Shaping a minibinder for a cyclic nucleotide-binding domain

This site poses a mixed chemical problem. Aromatic and aliphatic side chains lie beside polar loops, exposed backbone and basic residues, so a binder must cover greasy surface while finding partners for the polar groups it buries. The target is a cyclic nucleotide-binding domain-containing protein from Syntrophobacteraceae.

Target sequence: MIHSEELRQSPFLADFTESDIAHLAQIALPTRWRPGEAIFSARSPAKYLYILKSGSILLCFPNGRSFVVREPGQLLGWSSLVSPFHYTATGLCLTESTLFQFPNSELYKLFQMDAGLGQRVMQKIAAIMQERKPYRTREIRA

Starting binder, 66 residues: DENLTDDELVDLTIYLFMSIFEKQLRIYRAENGSDDDLSEEEIEELRREIAEEQRIMERYPDYDFG

This is the structural model for those sequences.
């Protein structure tokens, strides 16, 4: 559990209602990671969604591409929300980093009670996927 | 499949991600006593649809971006 103001500070979450923020804050777990630690690994079971609070995370994909996430409020690890629940990338901390961790089981309880929250979370994820599209389109394909 | 551009694969991945989530939430609500009036047969059909969408999405793991 964290205080709602910690989440509200992120402009990434500006479209969420006060109720959304309060419910997310109740299930959020603050985590701290040292440089070089993997927050999650490609192909491992994905039990957690993350929101970056501070620091820099390198996302490494099995095809060899990578990029850095450093904007507070960015979502990471959304493979935790859909079958088959396996991360597609490894998230490595480049610097000391703090993230809010959300168990997917707790998120589904919230989404079951409030479909609007689930829709807003999923729409934010879709927008991030579109924003990151240039990193994928420069990749050489067979 | 063999003719899909990278842009089309990103769009497909977004669609499948959203589609799987919506079906999973619908099953979750039915199994946890919410207002959803799904029969066991309807739940099984949704599970089959999810499994097929999973197979498609697993072919393109590099297109969901994290």

Every structure and outcome here is a computed prediction, and no binding has been measured. Each step makes replacements in the reference, meaning the best design so far, and is compared with it. Target residues are always labelled as such; all others belong to the binder.

Step 1. Judge the variant with D6N and Q24T: does predicted binding drop?

Result: No, it holds steady. In the first helix, N6 gives up the salt bridge to target R141. T24 loses a hydrogen bond to target Y108 but rests against that ring and bonds to the backbone of target S83, which may compensate. The starting design remains the reference.

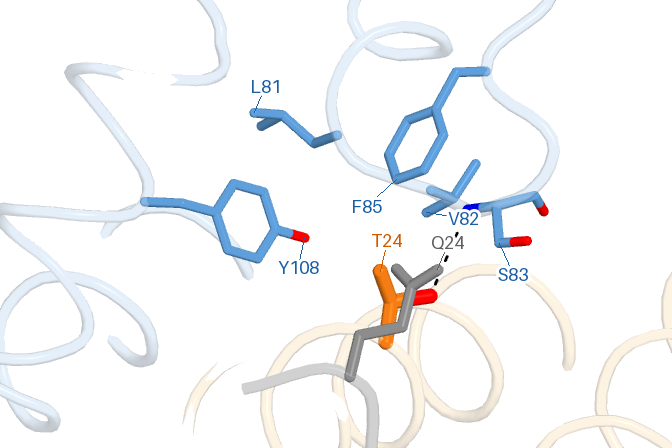
Q24T beside target S83, F85 and Y108, with the old side chain gray, the new one orange and target residues blue. Throughout, dashed lines are the polar contacts of just the one model drawn; the text counts only contacts that most of the models share.

Step 2. Would Y28N, N32T and Y63L be a setback for this binder?

Result: Yes, predicted binding worsens. N28 loses the tyrosine's contact with target Q112, which residue 32 only grazes either way. In the C-terminal tail, L63 cannot hydrogen-bond to target R141 and scarcely reaches target R136. Losing the tyrosines is a plausible cause, and the set is dropped.

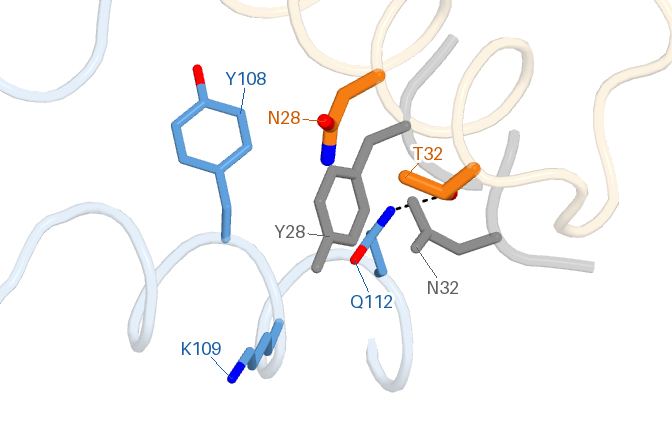
Y28N and N32T near target Y108, K109 and Q112.

Step 3. What do Q54E and D62E do to the strength of the complex?

Result: They are predicted to strengthen it. In the second helix, E54 keeps the hydrogen bond to target S83 and adds contact with target P84. In the tail, the longer E62 reaches target F61 and hydrogen-bonds to target N63, though its backbone bond to target R136 goes. This step cannot divide the credit, and both replacements enter the reference.

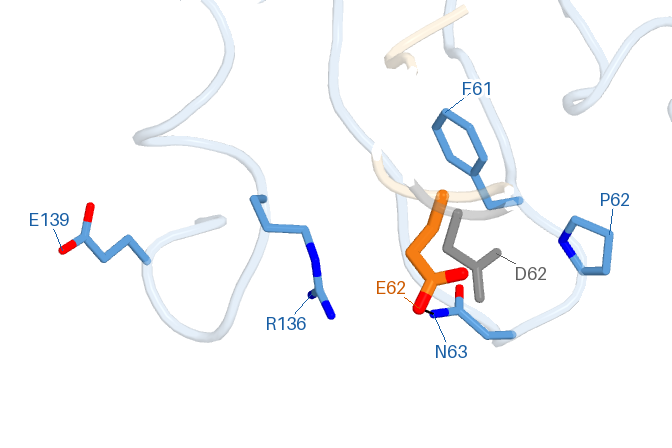
D62E near target F61, N63 and R136.

Step 4. Relative to the reference, would G66F be expected to raise or lower binding?

Result: Lower it, most likely. The terminal glycine pairs its backbone with that of target G77. Phenylalanine bonds to target W78 instead and lies against a largely hydrophobic patch including target F40, L59 and L76, while E54 loses target P84. The added packing does not explain the decline. G66 stays.

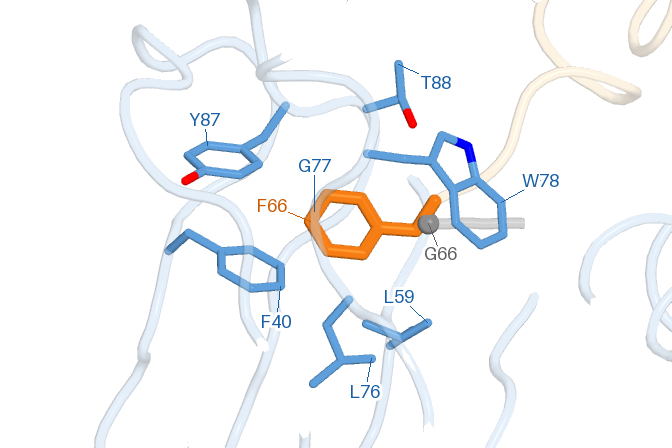
G66F among target F40, L59, L76, G77 and W78.

Step 5. Are M18I and Y28F deleterious to binding?

Result: No, they are predicted to be neutral. In the first helix, I18 loses the methionine's contact with target M122. F28 still meets target Y108 and Q112 and adds target K109, suggesting that the ring can serve without its hydroxyl. The reference is unchanged.

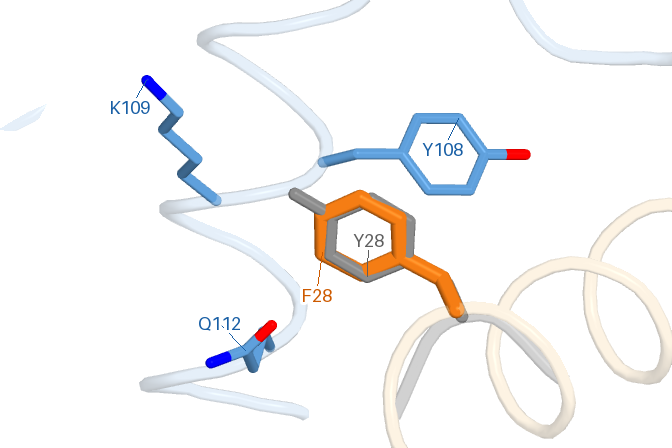
Y28F against target Y108, K109 and Q112.

Step 6. Judge the E62D variant: does predicted binding drop?

Result: No, it stays about level. The shorter aspartate still touches target N63, but loses the hydrogen bond to it and the packing against target F61 and R136. Since this reversal costs little, Q54E probably supplies much of the gain in step 3. The reference keeps E62.

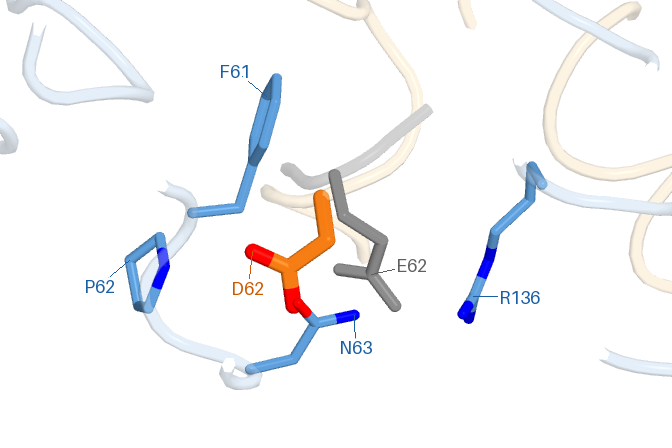
E62D near target F61, N63 and R136.

Step 7. Would L25Y and F65Y be a step backward?

Result: Yes, predicted binding worsens greatly. Y25 keeps the leucine's packing and bonds to the backbone of target F111 and Q112, but nearby R29 loses its hold on target Q112. In the tail, Y65 trades packing against target K133 and R136 for a hydrogen bond to the latter. New hydrogen bonds may not repay the contacts they displace, though either replacement could be responsible. Neither is kept.

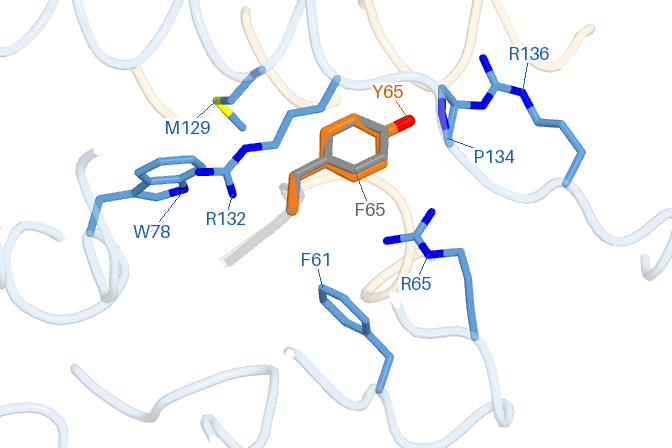
F65Y near target M129, R132 and R136.

Step 8. What do I14Q, F21N and F65L do to the strength of the complex?

Result: They weaken the modelled complex. Midway along the first helix, F21 lies against target Y108, F111, G118 and M122; the small, polar N21 keeps only the last and bonds to the backbone of target L81. Q14 turns packing against target Q130 into a hydrogen bond, and L65 loses target M129 and K133. Reduced hydrophobic cover at position 21 is a likely but unisolated cause. The reference stands.

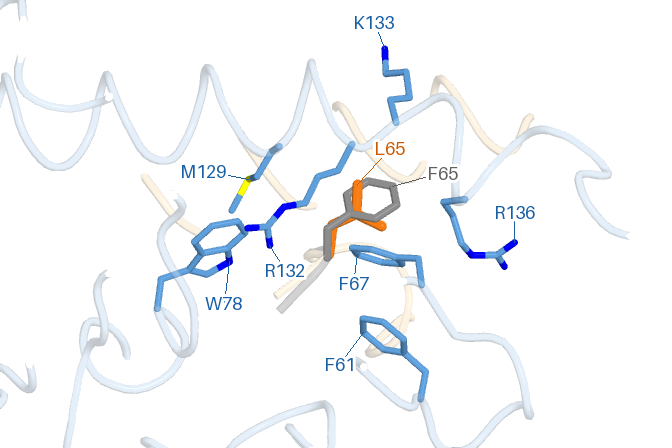
F65L among target F67, M129, R132, K133 and R136.

Step 9. Would I14Y, N32D and E54L be expected to raise or lower binding?

Result: Lower it, most likely, and by a lot. The variant cannot be placed reliably on the target, so its contacts are unknown. Tyrosine might crowd the spot where I14 meets target A126, M129 and Q130, and a leucine side chain cannot reproduce E54's hydrogen bond to target S83. D32 also adds charge where asparagine grazes target Q112. All are discarded.

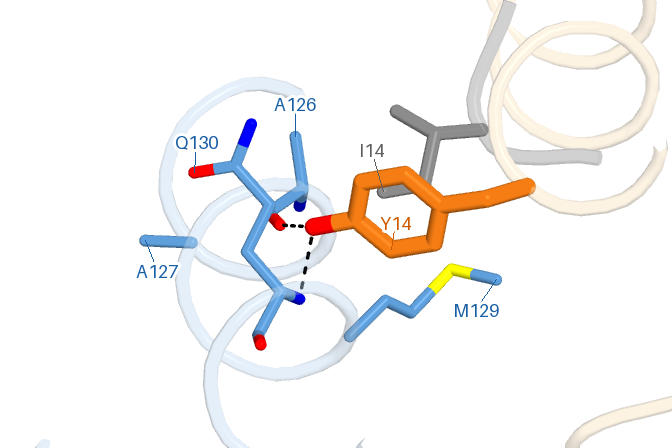
I14Y with target A126, M129 and Q130.

Step 10. Are D6N, Q24M and E62W deleterious to binding?

Result: Yes, they are predicted to be. Residue 6 touches target T137 either way. M24 keeps the glutamine's neighbours but cannot bond to the backbone of target S83, while W62 loses the hydrogen bond to target N63. That latter bond appears dispensable in step 6, so suspicion falls on M24, although the bulk of W62 may matter too. None is kept.

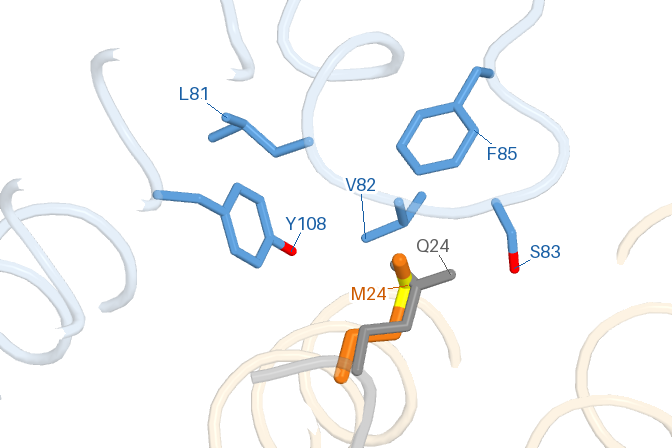
Q24M beside target V82, S83 and F85.

Step 11. Judge the variant with D7E and F21I: does predicted binding drop?

Result: Yes, it drops steeply. E7 loses the aspartate's contact with target K133 and finds no lasting partner. I21 meets target L81, V82 and M122 but no longer reaches target Y108, F111 or G118. This suggests that position 21 needs the ring's reach as well as its hydrophobicity, though D7E may share the blame. The reference stands.

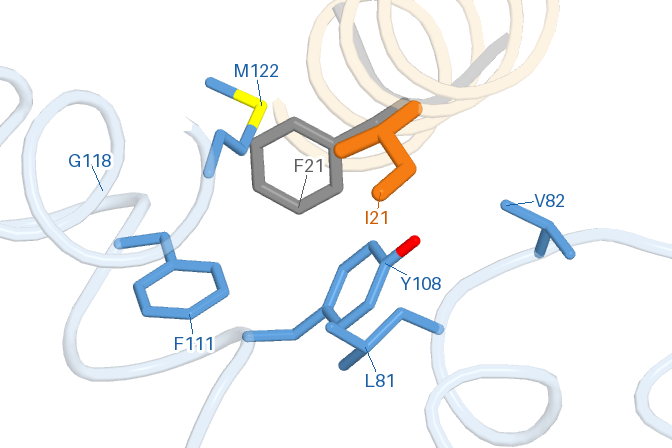
F21I among target L81, V82, Y108, F111 and M122.

Step 12. Would F65M be a step backward?

Result: No, in the prediction it is more like standing still. Methionine loses the ring's contacts with target F67, M129 and K133, yet keeps the backbone hydrogen bond to target R132 and the packing against target R132 and R136. This tail position apparently does not need an aromatic ring. The replacement is not adopted.

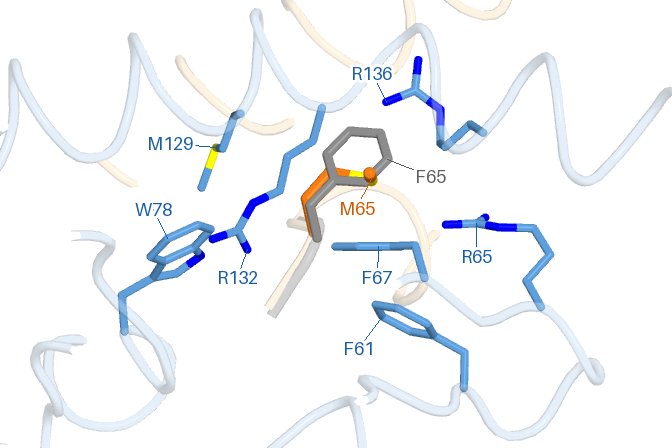
F65M near target F67, M129, R132 and R136.

Step 13. What do F17V and D64A do to the strength of the complex?

Result: They are predicted to weaken it. From the first helix, F17 fills a hydrophobic hollow formed by target W78, V82, M122, I125 and M129, and valine reaches only the last of these. In the tail, A64 loses the aspartate's hydrogen bonds to target W78, S79 and T88. Either loss could explain the decline, and both original residues stay.

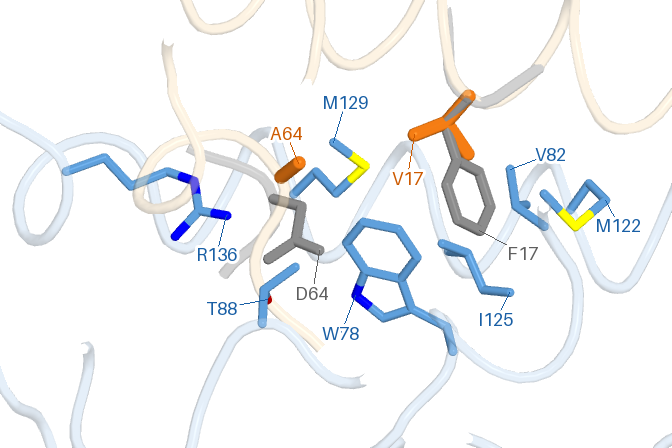
F17V and D64A with target W78, V82, T88, I125 and M129.

Step 14. Would D6Q, F17L and F21L be expected to raise or lower binding?

Result: Most likely lower it, and sharply. No dependable arrangement of the complex emerges, so the new contacts cannot be read. In the reference, D6 touches only target T137, whereas F17 and F21 together cover the hydrophobic surface around target M122. Shrinking both rings plausibly removes the helix's main anchor. The set is dropped.

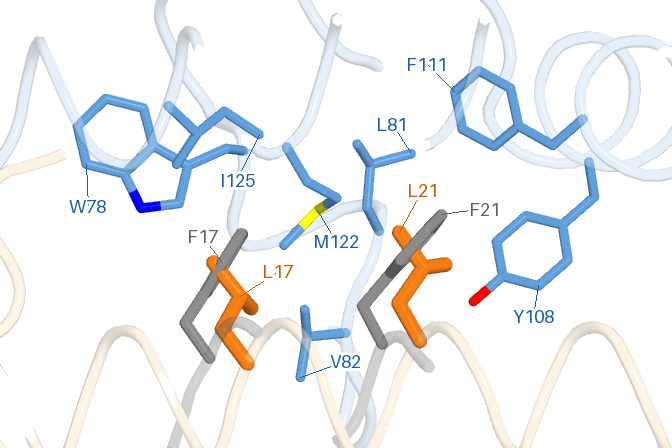
F21L and F17L with target W78, V82, Y108, F111 and M122.

Step 15. Are E22Y, F65R and G66H deleterious to binding?

Result: No, their computed effect is neutral. Y22 only brushes the target, where glutamate has no lasting contact. R65 leaves the phenylalanine's site and bonds through its backbone to target S79 and T88. H66 keeps the backbone bond to target G77, lies against target L59, F61 and W78, and hydrogen-bonds to target R132. The tail seems to exchange one workable arrangement for another, and the reference is unchanged.

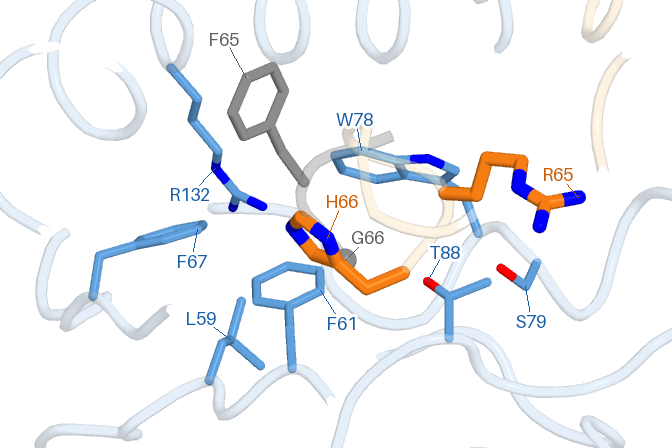
G66H and F65R near target L59, F61, W78, T88 and R132.

Step 16. Judge the variant with V10T, F17A and L25F: does predicted binding drop?

Result: Yes, it drops. Along the first helix, T10 exchanges target K133 for target Q130 and R136, and F25 adds contact with target Q112. A17 retains only target W78 from the hollow that phenylalanine fills. Leaving that hollow vacant is the likeliest cause, consistent with the other variants that shrink residue 17, though none changes it alone. Nothing is carried forward.

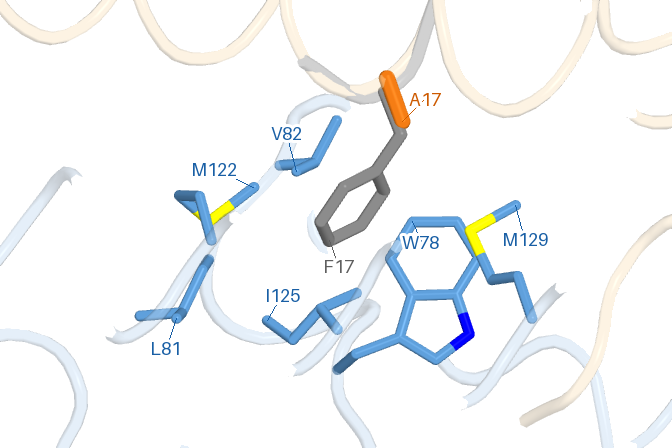
F17A among target W78, V82, M122, I125 and M129.

Step 17. Would E22D, S34I and F65L be a step backward?

Result: No, they are a predicted step forward. Residue 22 still has no stable partner. In the loop after the first helix, I34 exchanges the serine's hydrogen bond to target Q112 for packing against target Q112 and M113, while N32 gains a hydrogen bond to target Q112. L65 touches less than phenylalanine but holds target F67 and R132. The added hydrophobic contact at position 34 may drive the gain, though it is not isolated. All three enter the reference.

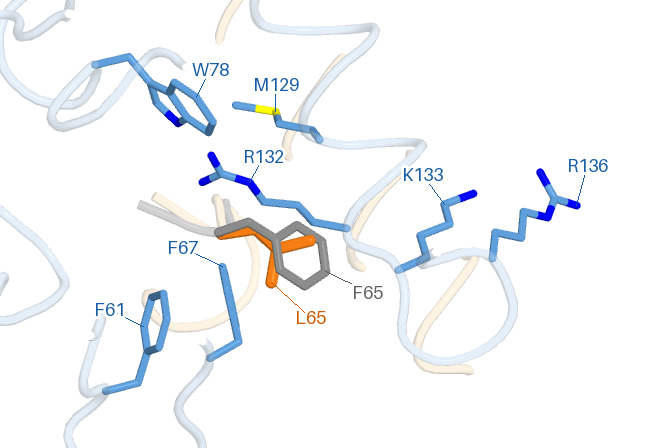
F65L beside target F67, M129, R132 and R136.

Step 18. What does Q24N do to the strength of the complex?

Result: It is predicted to strengthen it. Asparagine keeps the hydrogen bond to the backbone of target S83 and adds one to its side chain. It gives up contact with target V82 and the hydrogen bond to target Y108, while still resting against that ring. The shorter amide seems to fit this loop better, and as the sole replacement it earns the credit. N24 enters the reference.

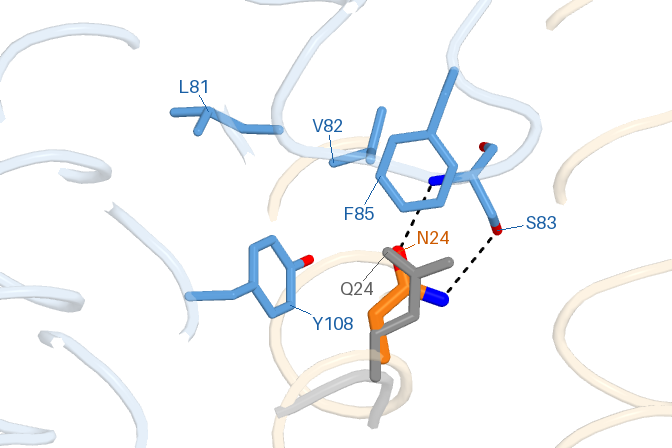
Q24N beside target V82, S83 and Y108.

The best design overall carries E22D, Q24N, S34I, Q54E, D62E and F65L. It is predicted to bind far better than the starting design, and its interface is modelled with confidence.

Final sequence: DENLTDDELVDLTIYLFMSIFDKNLRIYRAENGIDDDLSEEEIEELRREIAEEERIMERYPEYDLG

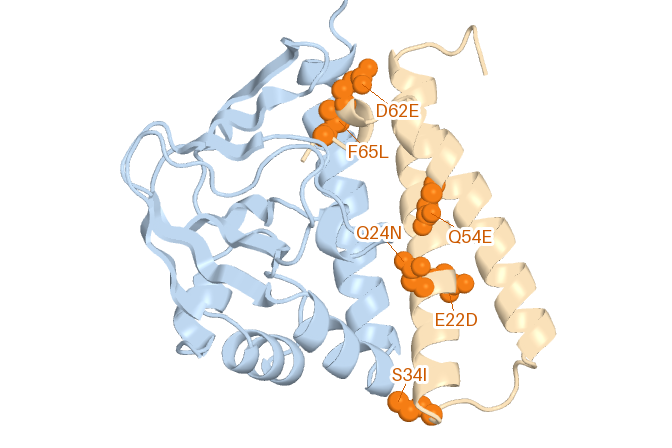
The whole final complex, with the target pale blue, the binder pale orange and side chains that differ from the start as orange spheres.

The predictions favor a first helix with large aromatic side chains at its centre: F17 between target W78, V82 and I125, and F21 reaching target Y108 and F111. Hydrophobic I14 and L25 and a ring at position 28 extend this face, and the best design continues it with I34 against target M113. Beside it, target S83 is best served by polar partners, a short amide at position 24 and glutamate at 54.

In the tail, the favored designs keep D64 bonded to target S79 and T88, with backbone hydrogen bonds from residues 65 and 66 to target R132 and G77. Position 65 accepts phenylalanine, methionine or leucine. The predictions argue against phenylalanine at 66 and, less certainly because the evidence comes from combined replacements, against smaller side chains at 17 or 21, nonpolar ones at 24, 54 or 64, and tyrosine at 14, 25 or 65.